# Reading a minibinder interface on a four-helix bundle

The target is a four-helix bundle protein from Photobacterium. Its binding site lies across neighbouring helices, where leucines, a tyrosine and glycines sit among charged and polar residues.

Target sequence: MQFQKLEVWKRSFNLTKQITLDVQNCKDFSFKDQISRSALSIPSNIAEGEERETNAEAARFLYIAKGSCGELYTQILLGKEIGYINSAKADTYLKEALSISRMLAGLIKYRKGNVR

The starting design is an 81-residue minibinder: DEDEFEELKAEFTEDFAEIFNDFKESGNKEEFYEDLTELVEELFDEYIELDSDYVYELFDEFQELFSDAFSDEEFVKLLKQ

Here is the predicted structure of the unmutated complex.
């Protein structure tokens, strides 16, 4: 599939995998469920957007993925400070979520054809 | 530019402090999580378009503010109850 060649999809897929494995033994089921859903939403919506026929629809799904980056970032911050996520790993995940969001912003502009 | 960047930092620092102070007074965890998430999403929306140098500095500053707030043992106890 074409979306699998996108750097942003690959990185978001890997981030989802890393986080899911890191929290799999977390006994706070609400936190585990929420962070896993936020993480998975990113590559899922990127893939969905790449299957849309119009750039407007594609951009809509990319906006959803970008919103999930913000949610995920918040959850990683909290997980780090309350001890659910190892600090060094959390710092890596925070930088990755930021990078993915920046890549999504660029892809959204590309899909909308915004010439400024 | 540097002036616009400093204004952004001041704004989110004020908003951040308000969110934490409101939680200390109310104990309302759901409101705290919602307000914090909204602040982060707003920073992502407005901040991601800045030059790389400013983006990483702003996020480093935000992470520092967050870590400093969680060093307050009373705050952490309240959040975990």
């Amino acid at each position: 599939m074409q979306f699998q060649k996108l750097e942003v999809w690959k990185r978001s897929f890997n981030l989802t995998k890393q986080i899911t494995l890191d929290v799999q033994n977390c006994k706070d089921f609400s936190f585990k469920d929420q962070i896993s859903r936020s993480a998975l939403s990113i590559p899922s919506n990127i893939a969905e957007g790449e299957e849309r026929e119009t750039n407007a629809e594609a951009a809509r799904f990319l906006y959803i993925a970008k919103g999930s980056c913000g949610e995920l970032y918040t959850q990683i911050l909290l997980g780090k400070e309350i001890g659910y996520i190892n600090s060094a790993k959390a710092d890596t995940y925070l930088k990755e979520a930021l990078s993915i969001s920046r890549m999504l912003a660029g892809l959204i502009k590309y899909r909308k054809g915004n010439v400024r | 530019d540097e002036d616009e960047f400093e204004e952004l930092k001041a704004e989110f620092t004020e908003d951040f402090a308000e969110i934490f102070n409101d939680f200390k007074e109310s104990g309302n965890k759901e409101e705290f999580y919602e307000d914090l998430t909204e602040l982060v999403e707003e920073l992502f929306d407005e901040y991601i378009e800045l030059d790389s140098d400013y983006v990483y500095e702003l996020f480093d500053e935000f992470q520092e503010l967050f870590s400093d707030a969680f060093s307050d043992e009373e705050f952490v106890k309240l959040l975990k109850q």

All structures and binding effects described here are predicted by computer, and none is measured in a laboratory. Each variant is made from the running best, initially the starting design, and compared with it. Its replacements are carried forward only if it does better.

## The helical face around the target's Tyr73

Would you keep the variant carrying D1S, E41Y, F44I and K80L, or drop it?

Result: Drop it; predicted binding suffers greatly. On binder helix 2, Tyr41 removes a negative charge near the target's Glu71 and hydrogen-bonds to its Gly67 backbone. Phe44 had rested against the target's Cys69, Gly70, Tyr73, Leu98 and Ser101, a patch that Ile44 only grazes. Binder position 1 has no steady contact either way, and position 80 still meets the target's Ile82. No single replacement can be blamed.

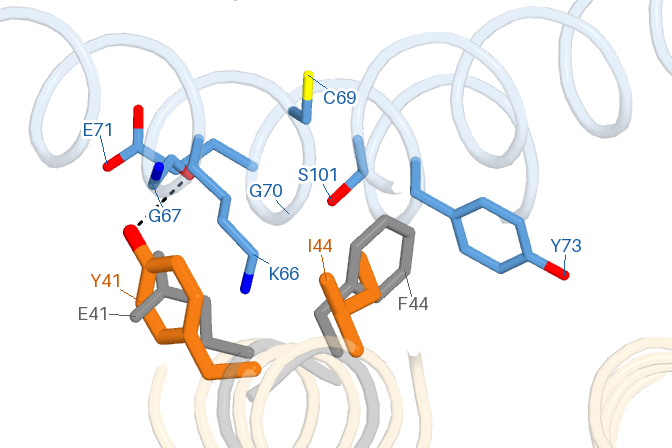
F44I and E41Y near the target's Gly67, Gly70, Glu71 and Tyr73, with old side chains gray, new ones orange and target residues blue. The close-ups each come from a single predicted structure, whose polar contacts are dashed; the text goes by what most predictions agree on, which may be fewer bonds.

Is the V55S variant worse at binding the target than the running best?

Result: Yes, it is predicted to be worse. Val55, on binder helix 3, lies against the target's Leu98 and Arg102, whereas serine only brushes Arg102. Farther away, binder Leu36 loses its packing while contacts form with the target's Asp28. A short, uncharged polar side chain may offer too little here.

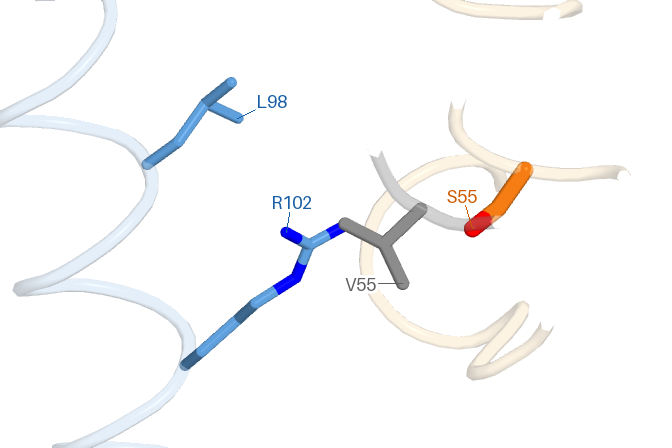
V55S beside the target's Leu98 and Arg102.

Would you expect F59S with S67R to help this binder engage the target?

Result: No, the pair is expected to hinder engagement severely. On binder helix 3, Phe59 covers the target's Tyr73 and Leu98, while serine offers just a hydrogen bond to Tyr73. Binder position 67, formerly skimming the target's Glu81, now puts a positive charge near the target's Lys80. Lost hydrophobic burial and repulsion could both contribute.

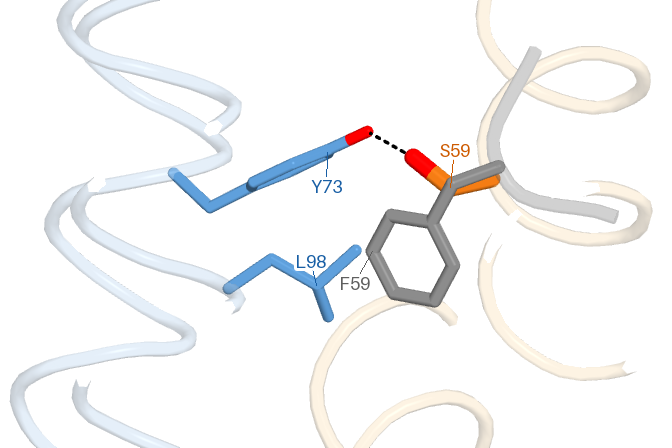
F59S beside the target's Tyr73 and Leu98.

Would the F66V variant be a stronger or a weaker candidate for binding the target?

Result: Stronger, the prediction suggests, and it becomes the running best. Phe66, on binder helix 3, touches the target's Leu77, Leu78 and Glu81, while valine keeps only Leu77. Elsewhere, binder Tyr33 gains a hydrogen bond to the target's Gln75, and binder Gln63 settles against the target's Tyr73. A smaller side chain that remains hydrophobic may let the helices seat better.

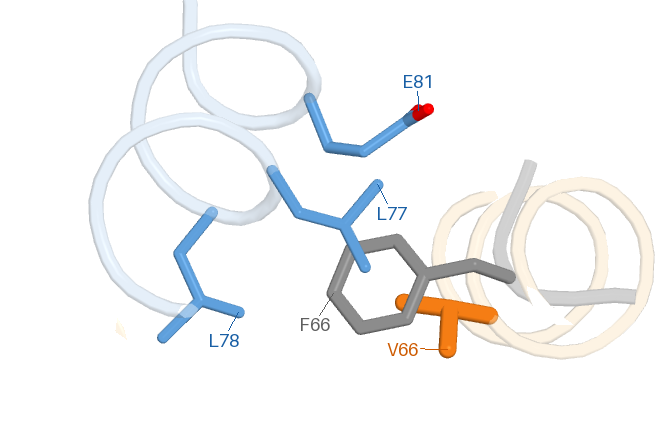
F66V near the target's Leu77, Leu78 and Glu81.

Would you keep the V40M variant or drop it?

Result: Drop it; computed binding falls sharply. Val40, on binder helix 2, fits against the target's Gly70 and Tyr73. Methionine keeps Tyr73 but trades Gly70 for Thr74, and binder Ser67 loses a hydrogen bond to the target's Glu81. Glycine allows another helix to approach closely, so a longer side chain may spoil a snug fit.

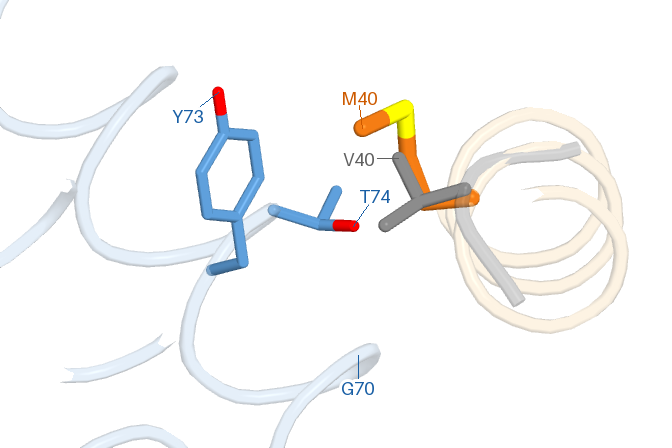
V40M facing the target's Gly70, Tyr73 and Thr74.

Is the F44I variant worse at binding the target than the running best?

Result: No, it is predicted to be better, and F44I is carried forward. The binder's Phe44 spreads across the target's Cys69, Gly70, Tyr73, Leu98 and Ser101, while isoleucine retains firm contact only with Leu98. The contacts do not explain the gain. F44I was also in the first variant, showing that a group can conceal a useful replacement, although the background now includes F66V.

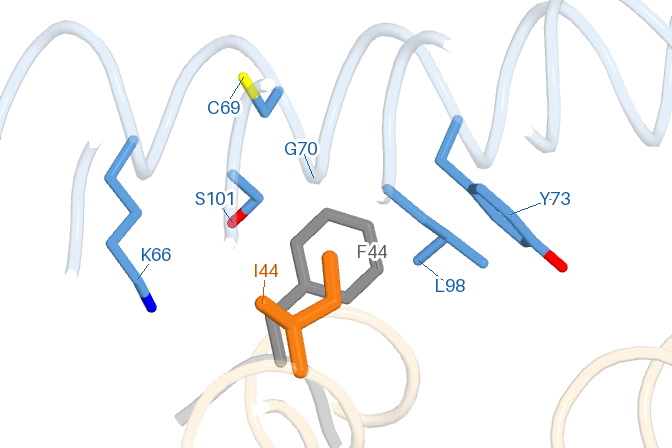
F44I among the target's Cys69, Gly70, Tyr73, Leu98 and Ser101.

## The basic patch at the target's Lys66 and Arg102

Would you expect V55S, with F44I and F66V in place, to help this binder engage the target?

Result: No, it hinders modelled engagement again. The binder's Val55 now only skims the target's Arg102, and serine makes a hydrogen bond to it. Binder Thr37 also gains a bond to the target's Thr74, while binder Gln63 leaves the target's Leu77. Hydrogen bonds need not bring a net gain, because they replace bonds to water. Serine's low preference for helices may also matter.

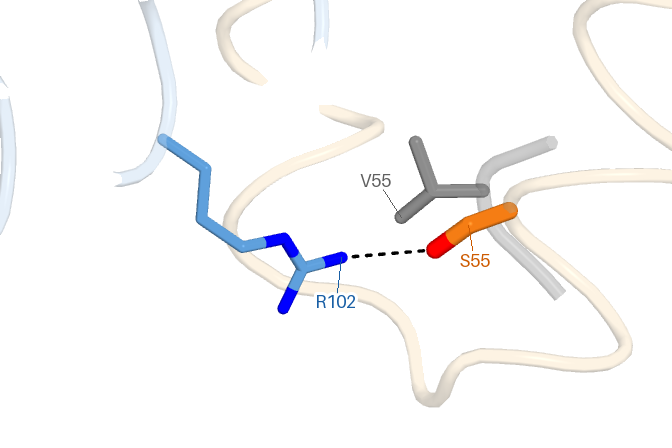
V55S next to the target's Arg102.

Would the variant with D45W and F62M be a stronger or a weaker candidate?

Result: Much weaker, by prediction. Asp45, on binder helix 2, forms a salt bridge with the target's Lys66, which tryptophan gives up to lie against the target's Tyr63. On helix 3, Met62 meets the target's Tyr73 as phenylalanine did, and binder Ser67 loses its bond to the target's Glu81. The missing salt bridge is a plausible cause, though the replacements are not tested separately.

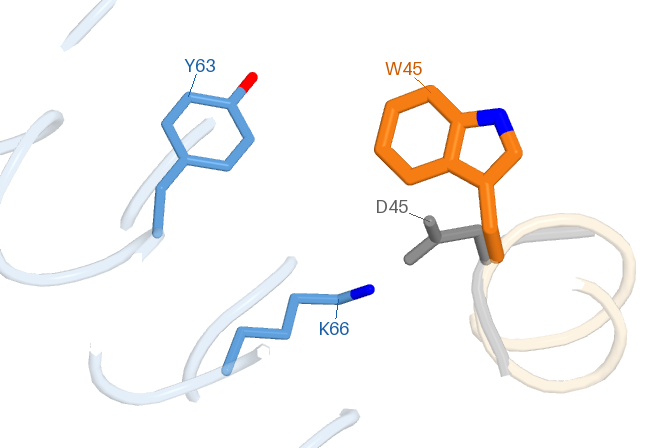
D45W near the target's Tyr63 and Lys66.

Would you keep the I48L variant or drop it?

Result: Either way; predicted binding hardly shifts, and the running best keeps Ile48. This residue, late in binder helix 2, rests on the target's Arg102 and bonds to it through its backbone. Leucine lacks that bond but contacts the target's Ser101 and Arg102. These similarly sized hydrophobic side chains appear interchangeable here.

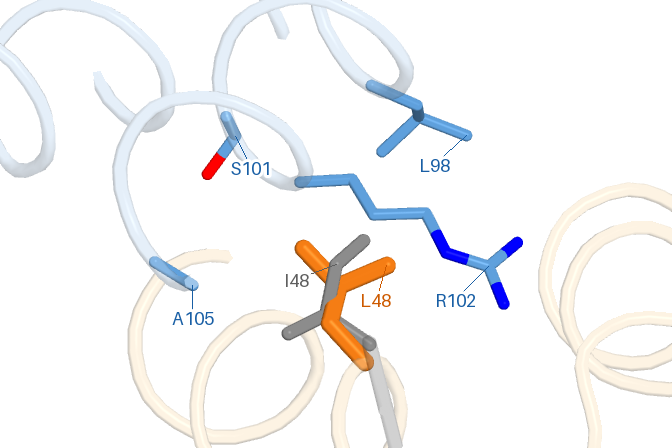
I48L beside the target's Leu98, Ser101, Arg102 and Ala105.

## Along binder helices 2 and 3

Is the variant with Y33P and L79F worse at binding the target than the running best?

Result: Yes, it is predicted to be far worse. Tyr33, on binder helix 2, lies against the target's Thr74 and Gln75 and hydrogen-bonds to the latter. Leu79, on binder helix 4, just reaches the target's Ile82. The variant cannot be placed reliably, so its contacts are unknown. Proline may distort the helix, but phenylalanine's share cannot be separated.

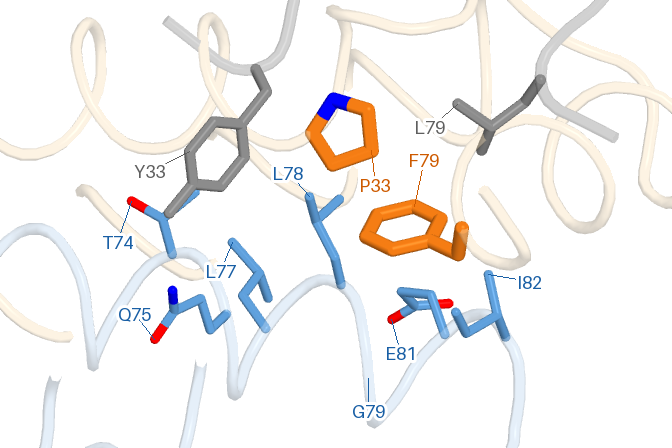
Y33P and L79F, overlaid on the earlier design's pose, near the target's Thr74, Gln75, Leu78 and Ile82.

Would you expect I48W, S52D, F59V and F70Y together to help this binder engage the target?

Result: No, they are expected to hinder it greatly. In the running best, Ile48 contacts the target's Arg102, which binder Ser52 grazes. Binder Phe59 covers the target's Tyr73 and Leu98, and binder Phe70 meets the target's Glu81 and Ile82. No dependable bound arrangement emerges for the variant. Reshaping several packing residues at once may be more than the interface tolerates.

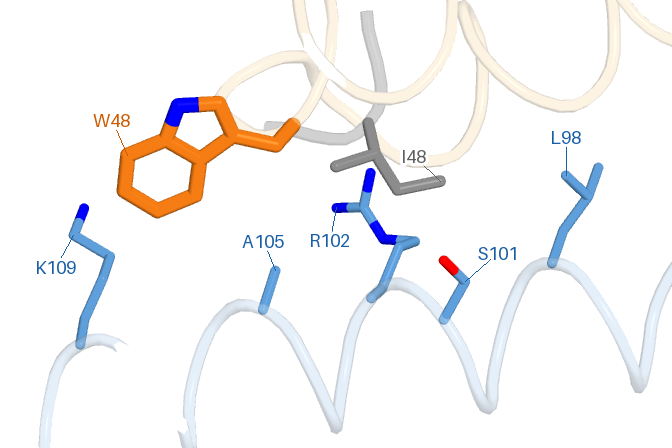
I48W, overlaid on the earlier design's pose, near the target's Ser101, Arg102, Ala105 and Lys109.

Would the variant with S52E and Q63D be a stronger or a weaker candidate?

Result: Stronger, as modelled, and both helix 3 replacements join the running best. Binder Glu52 lies along the target's Arg102, which serine scarcely reached. Binder Asp63 preserves glutamine's hydrogen bond to the target's Tyr73 and contact with Leu77, while exchanging contact with Leu94 for packing against Tyr73. Longer reach at 52 and a closer fit at 63 could each help.

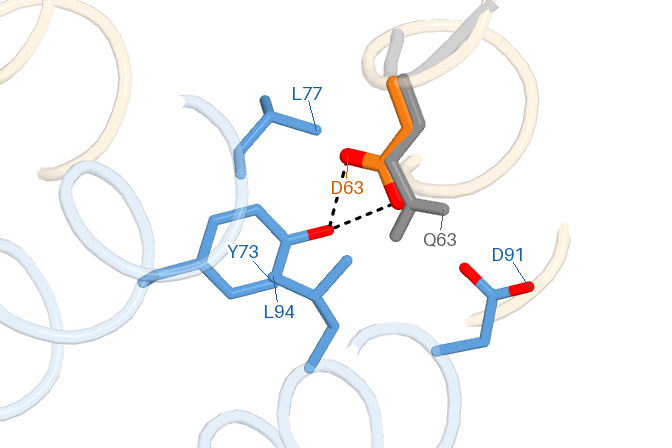
Q63D among the target's Tyr73, Leu77, Asp91 and Leu94.

Would you keep the variant carrying I44Q, D51Y, V66S and S67R, or drop it?

Result: Drop it; predicted binding suffers heavily. Beforehand, binder Ile44 lightly touches the target around Gly70 and Leu98, and Asp51 in the binder's loop grazes the target's Arg102. Binder Val66 rests on the target's Leu77, and binder Ser67 bonds to the target's Glu81. The variant's placement is too uncertain to assign contacts. Making positions 44 and 66 polar may be costly opposite leucines, but nothing isolates that effect.

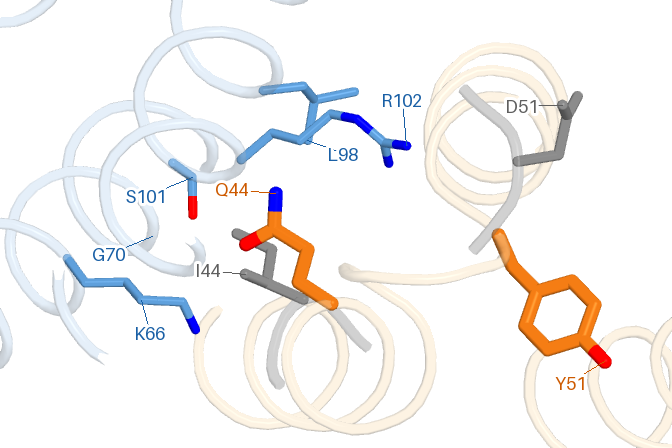
I44Q and D51Y, overlaid on the earlier design's pose, near the target's Lys66, Gly70, Leu98 and Arg102.

Is the variant with E41K, I48E, V55E and S67A worse at binding the target than the running best?

Result: No, it is computed to be better, and all four replacements are carried forward. Binder position 41 moves from the target's Gly70 to Gly67 and, as lysine, forms a salt bridge with its Glu71. Binder Glu48 gives up isoleucine's packing but pairs with the target's Lys66, touches Ala105 and keeps the backbone bond to Arg102. Binder Glu55 pairs with that same arginine, which valine only brushed.

Binder Ala67 rests against the target's Glu81 where serine made a hydrogen bond, and binder Asp60 gains a salt bridge to the target's Lys95. Better charge matching is a likely explanation, though the credit belongs to the group.

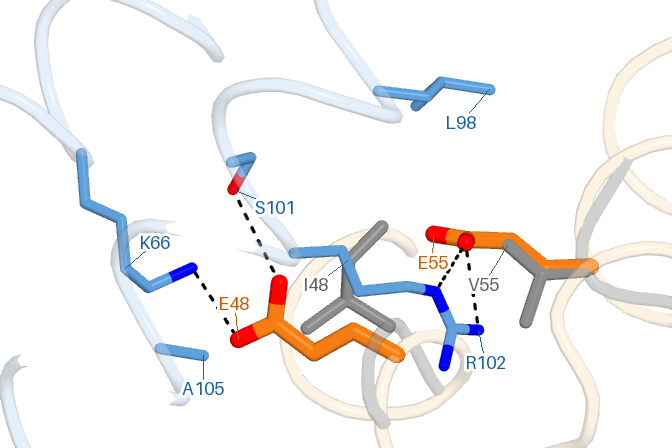
I48E and V55E near the target's Lys66, Leu98, Arg102 and Ala105.

## The binder's connecting loop and its flanking helices

Would you expect L50D to help this binder engage the target?

Result: No, it is predicted to hinder engagement badly. Leu50, in the loop between binder helices 2 and 3, hydrogen-bonds through its backbone to the target's Arg102. Aspartate makes no lasting contact. Binder Glu49 also loses its salt bridge to the target's Lys109, and binder Glu52 no longer lies along the arginine. Leucine may shape the loop so that its neighbours line up.

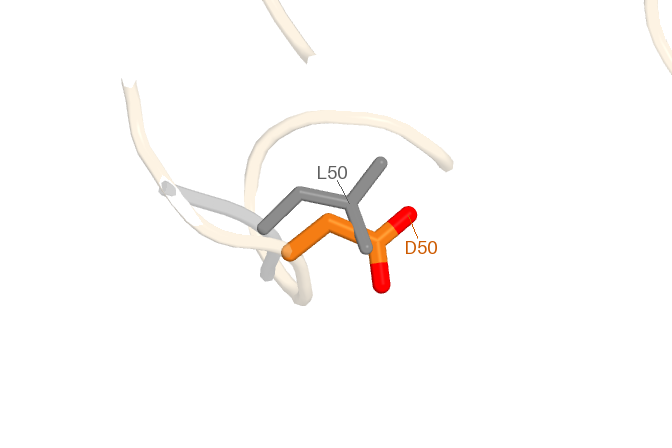
L50D in the binder, with no target residue close enough to be drawn.

Would the variant with L50E and E55D be a stronger or a weaker candidate?

Result: Weaker, the prediction suggests. The backbone bond from binder position 50 to the target's Arg102 disappears again, as does binder Glu49's salt bridge. Binder Asp55, shorter than glutamate, no longer pairs with the arginine. New contacts from binder Tyr47 to that arginine apparently do not compensate. Loop shape and side-chain reach may both be involved.

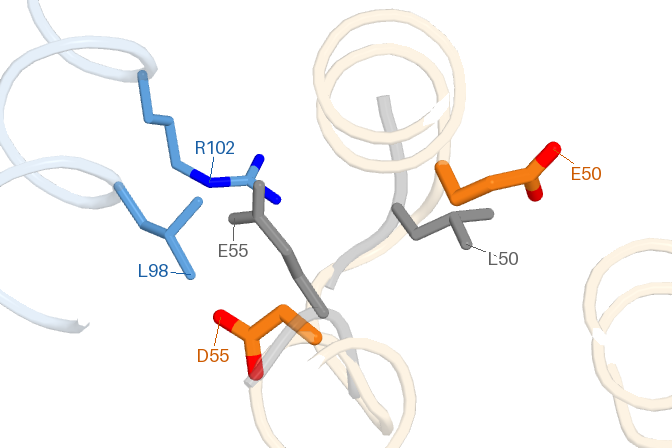
E55D and L50E near the target's Leu98 and Arg102.

Would you keep the variant with T37H and L50F, or drop it?

Result: Drop it; modelled binding declines steeply. On binder helix 2, His37 keeps threonine's contact with the target's Glu71 and adds a hydrogen bond, but Phe50 loses the loop's bond to the target's Arg102. The binder shifts, its Tyr33 leaving the target's Thr74 and Gln75 for Asp28 and Ser30. Hydrophobic character alone may be insufficient at position 50, although histidine could also drive the shift.

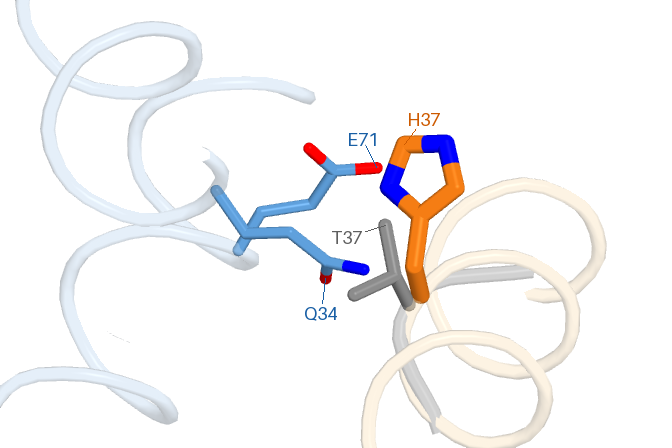
T37H near the target's Gln34 and Glu71, with the old binder overlaid on the new pose.

Is the variant with K41E, E48I, E52D and E55A worse at binding the target than the running best?

Result: Yes, it is predicted to be much worse. Binder positions 41, 48 and 55 lose their salt bridges to the target's Glu71, Lys66 and Arg102, respectively, and binder Asp60 parts from the target's Lys95. Binder Asp52 forms a salt bridge with the arginine that glutamate merely lay against, but this appears insufficient. The outcome supports the value of the charge network as a whole.

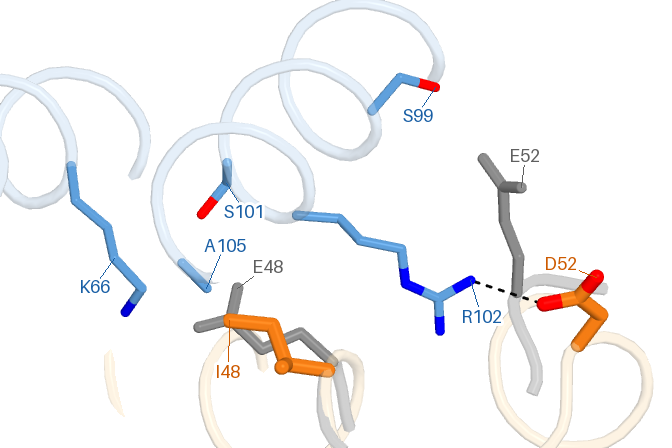
E48I and E52D near the target's Lys66, Arg102 and Ala105.

Would you expect L36H to help this binder engage the target?

Result: No, it is expected to hinder engagement severely. Leu36, on binder helix 2, nestles against the target's Thr74 and Leu78. With histidine, no trustworthy bound position is found. A rigid, more polar ring probably suits this largely nonpolar spot poorly.

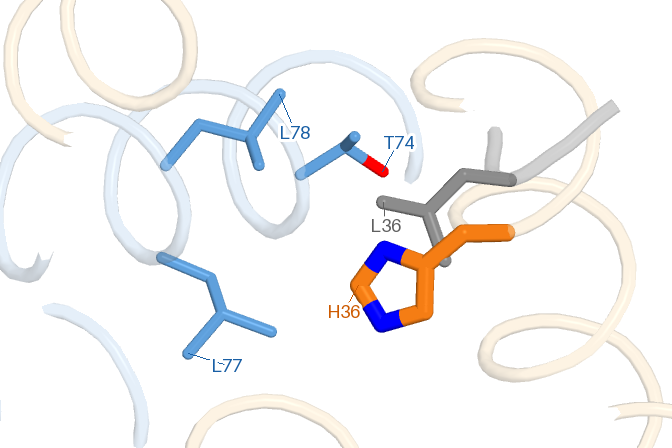
L36H, overlaid on the earlier design's pose, near the target's Thr74, Leu77 and Leu78.

## The whole interface

The best design overall carries E41K, F44I, I48E, S52E, V55E, Q63D, F66V and S67A. It is predicted to bind far better than the starting design, and its interface is modelled with confidence.

Its sequence is: DEDEFEELKAEFTEDFAEIFNDFKESGNKEEFYEDLTELVKELIDEYEELDEDYEYELFDEFDELVADAFSDEEFVKLLKQ

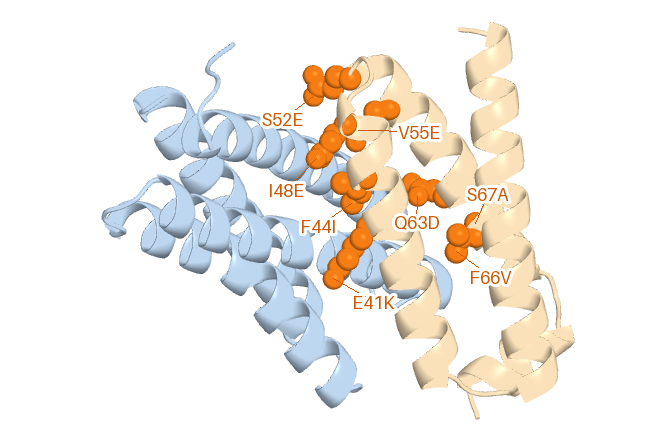
The final complex, with the target pale blue, the binder pale orange and side chains that differ from the start shown as orange spheres.

The predictions favor a hydrophobic centre over the target's Gly70, Tyr73, Leu77, Leu78 and Leu98, supplied by binder Leu36, Val40, Ile44, Phe59 and Val66. Size matters: compact branched side chains outperform phenylalanine at 44 and 66, and valine outperforms methionine at 40. Binder Tyr33, bonded to the target's Gln75, and binder Phe70, over the target's Leu78, Glu81 and Ile82, extend this surface. Support for the aromatics at 33, 59 and 70 comes only from combined replacements.

Around the centre, the predictions favor complementary charges with enough reach. From binder to target, Lys41 pairs with Glu71, Asp45 and Glu48 with Lys66, Glu49 with Lys109, Glu55 with Arg102, and Asp60 with Lys95. The evidence supports these as a network rather than one by one. Binder Asp63 bonds to the target's Tyr73, while binder Glu52 and the backbone of Leu50 also engage the target's Arg102.

On the binder, the predictions argue against histidine at 36, extra length at 40, serine at 55 and giving up leucine at 50. Less certainly, they disfavor proline at 33, losing the acid at 45, small residues at 59 and arginine at 67. They favor a close hydrophobic fit, matched charges and an undisturbed loop over simply adding bulk or hydrogen bonds.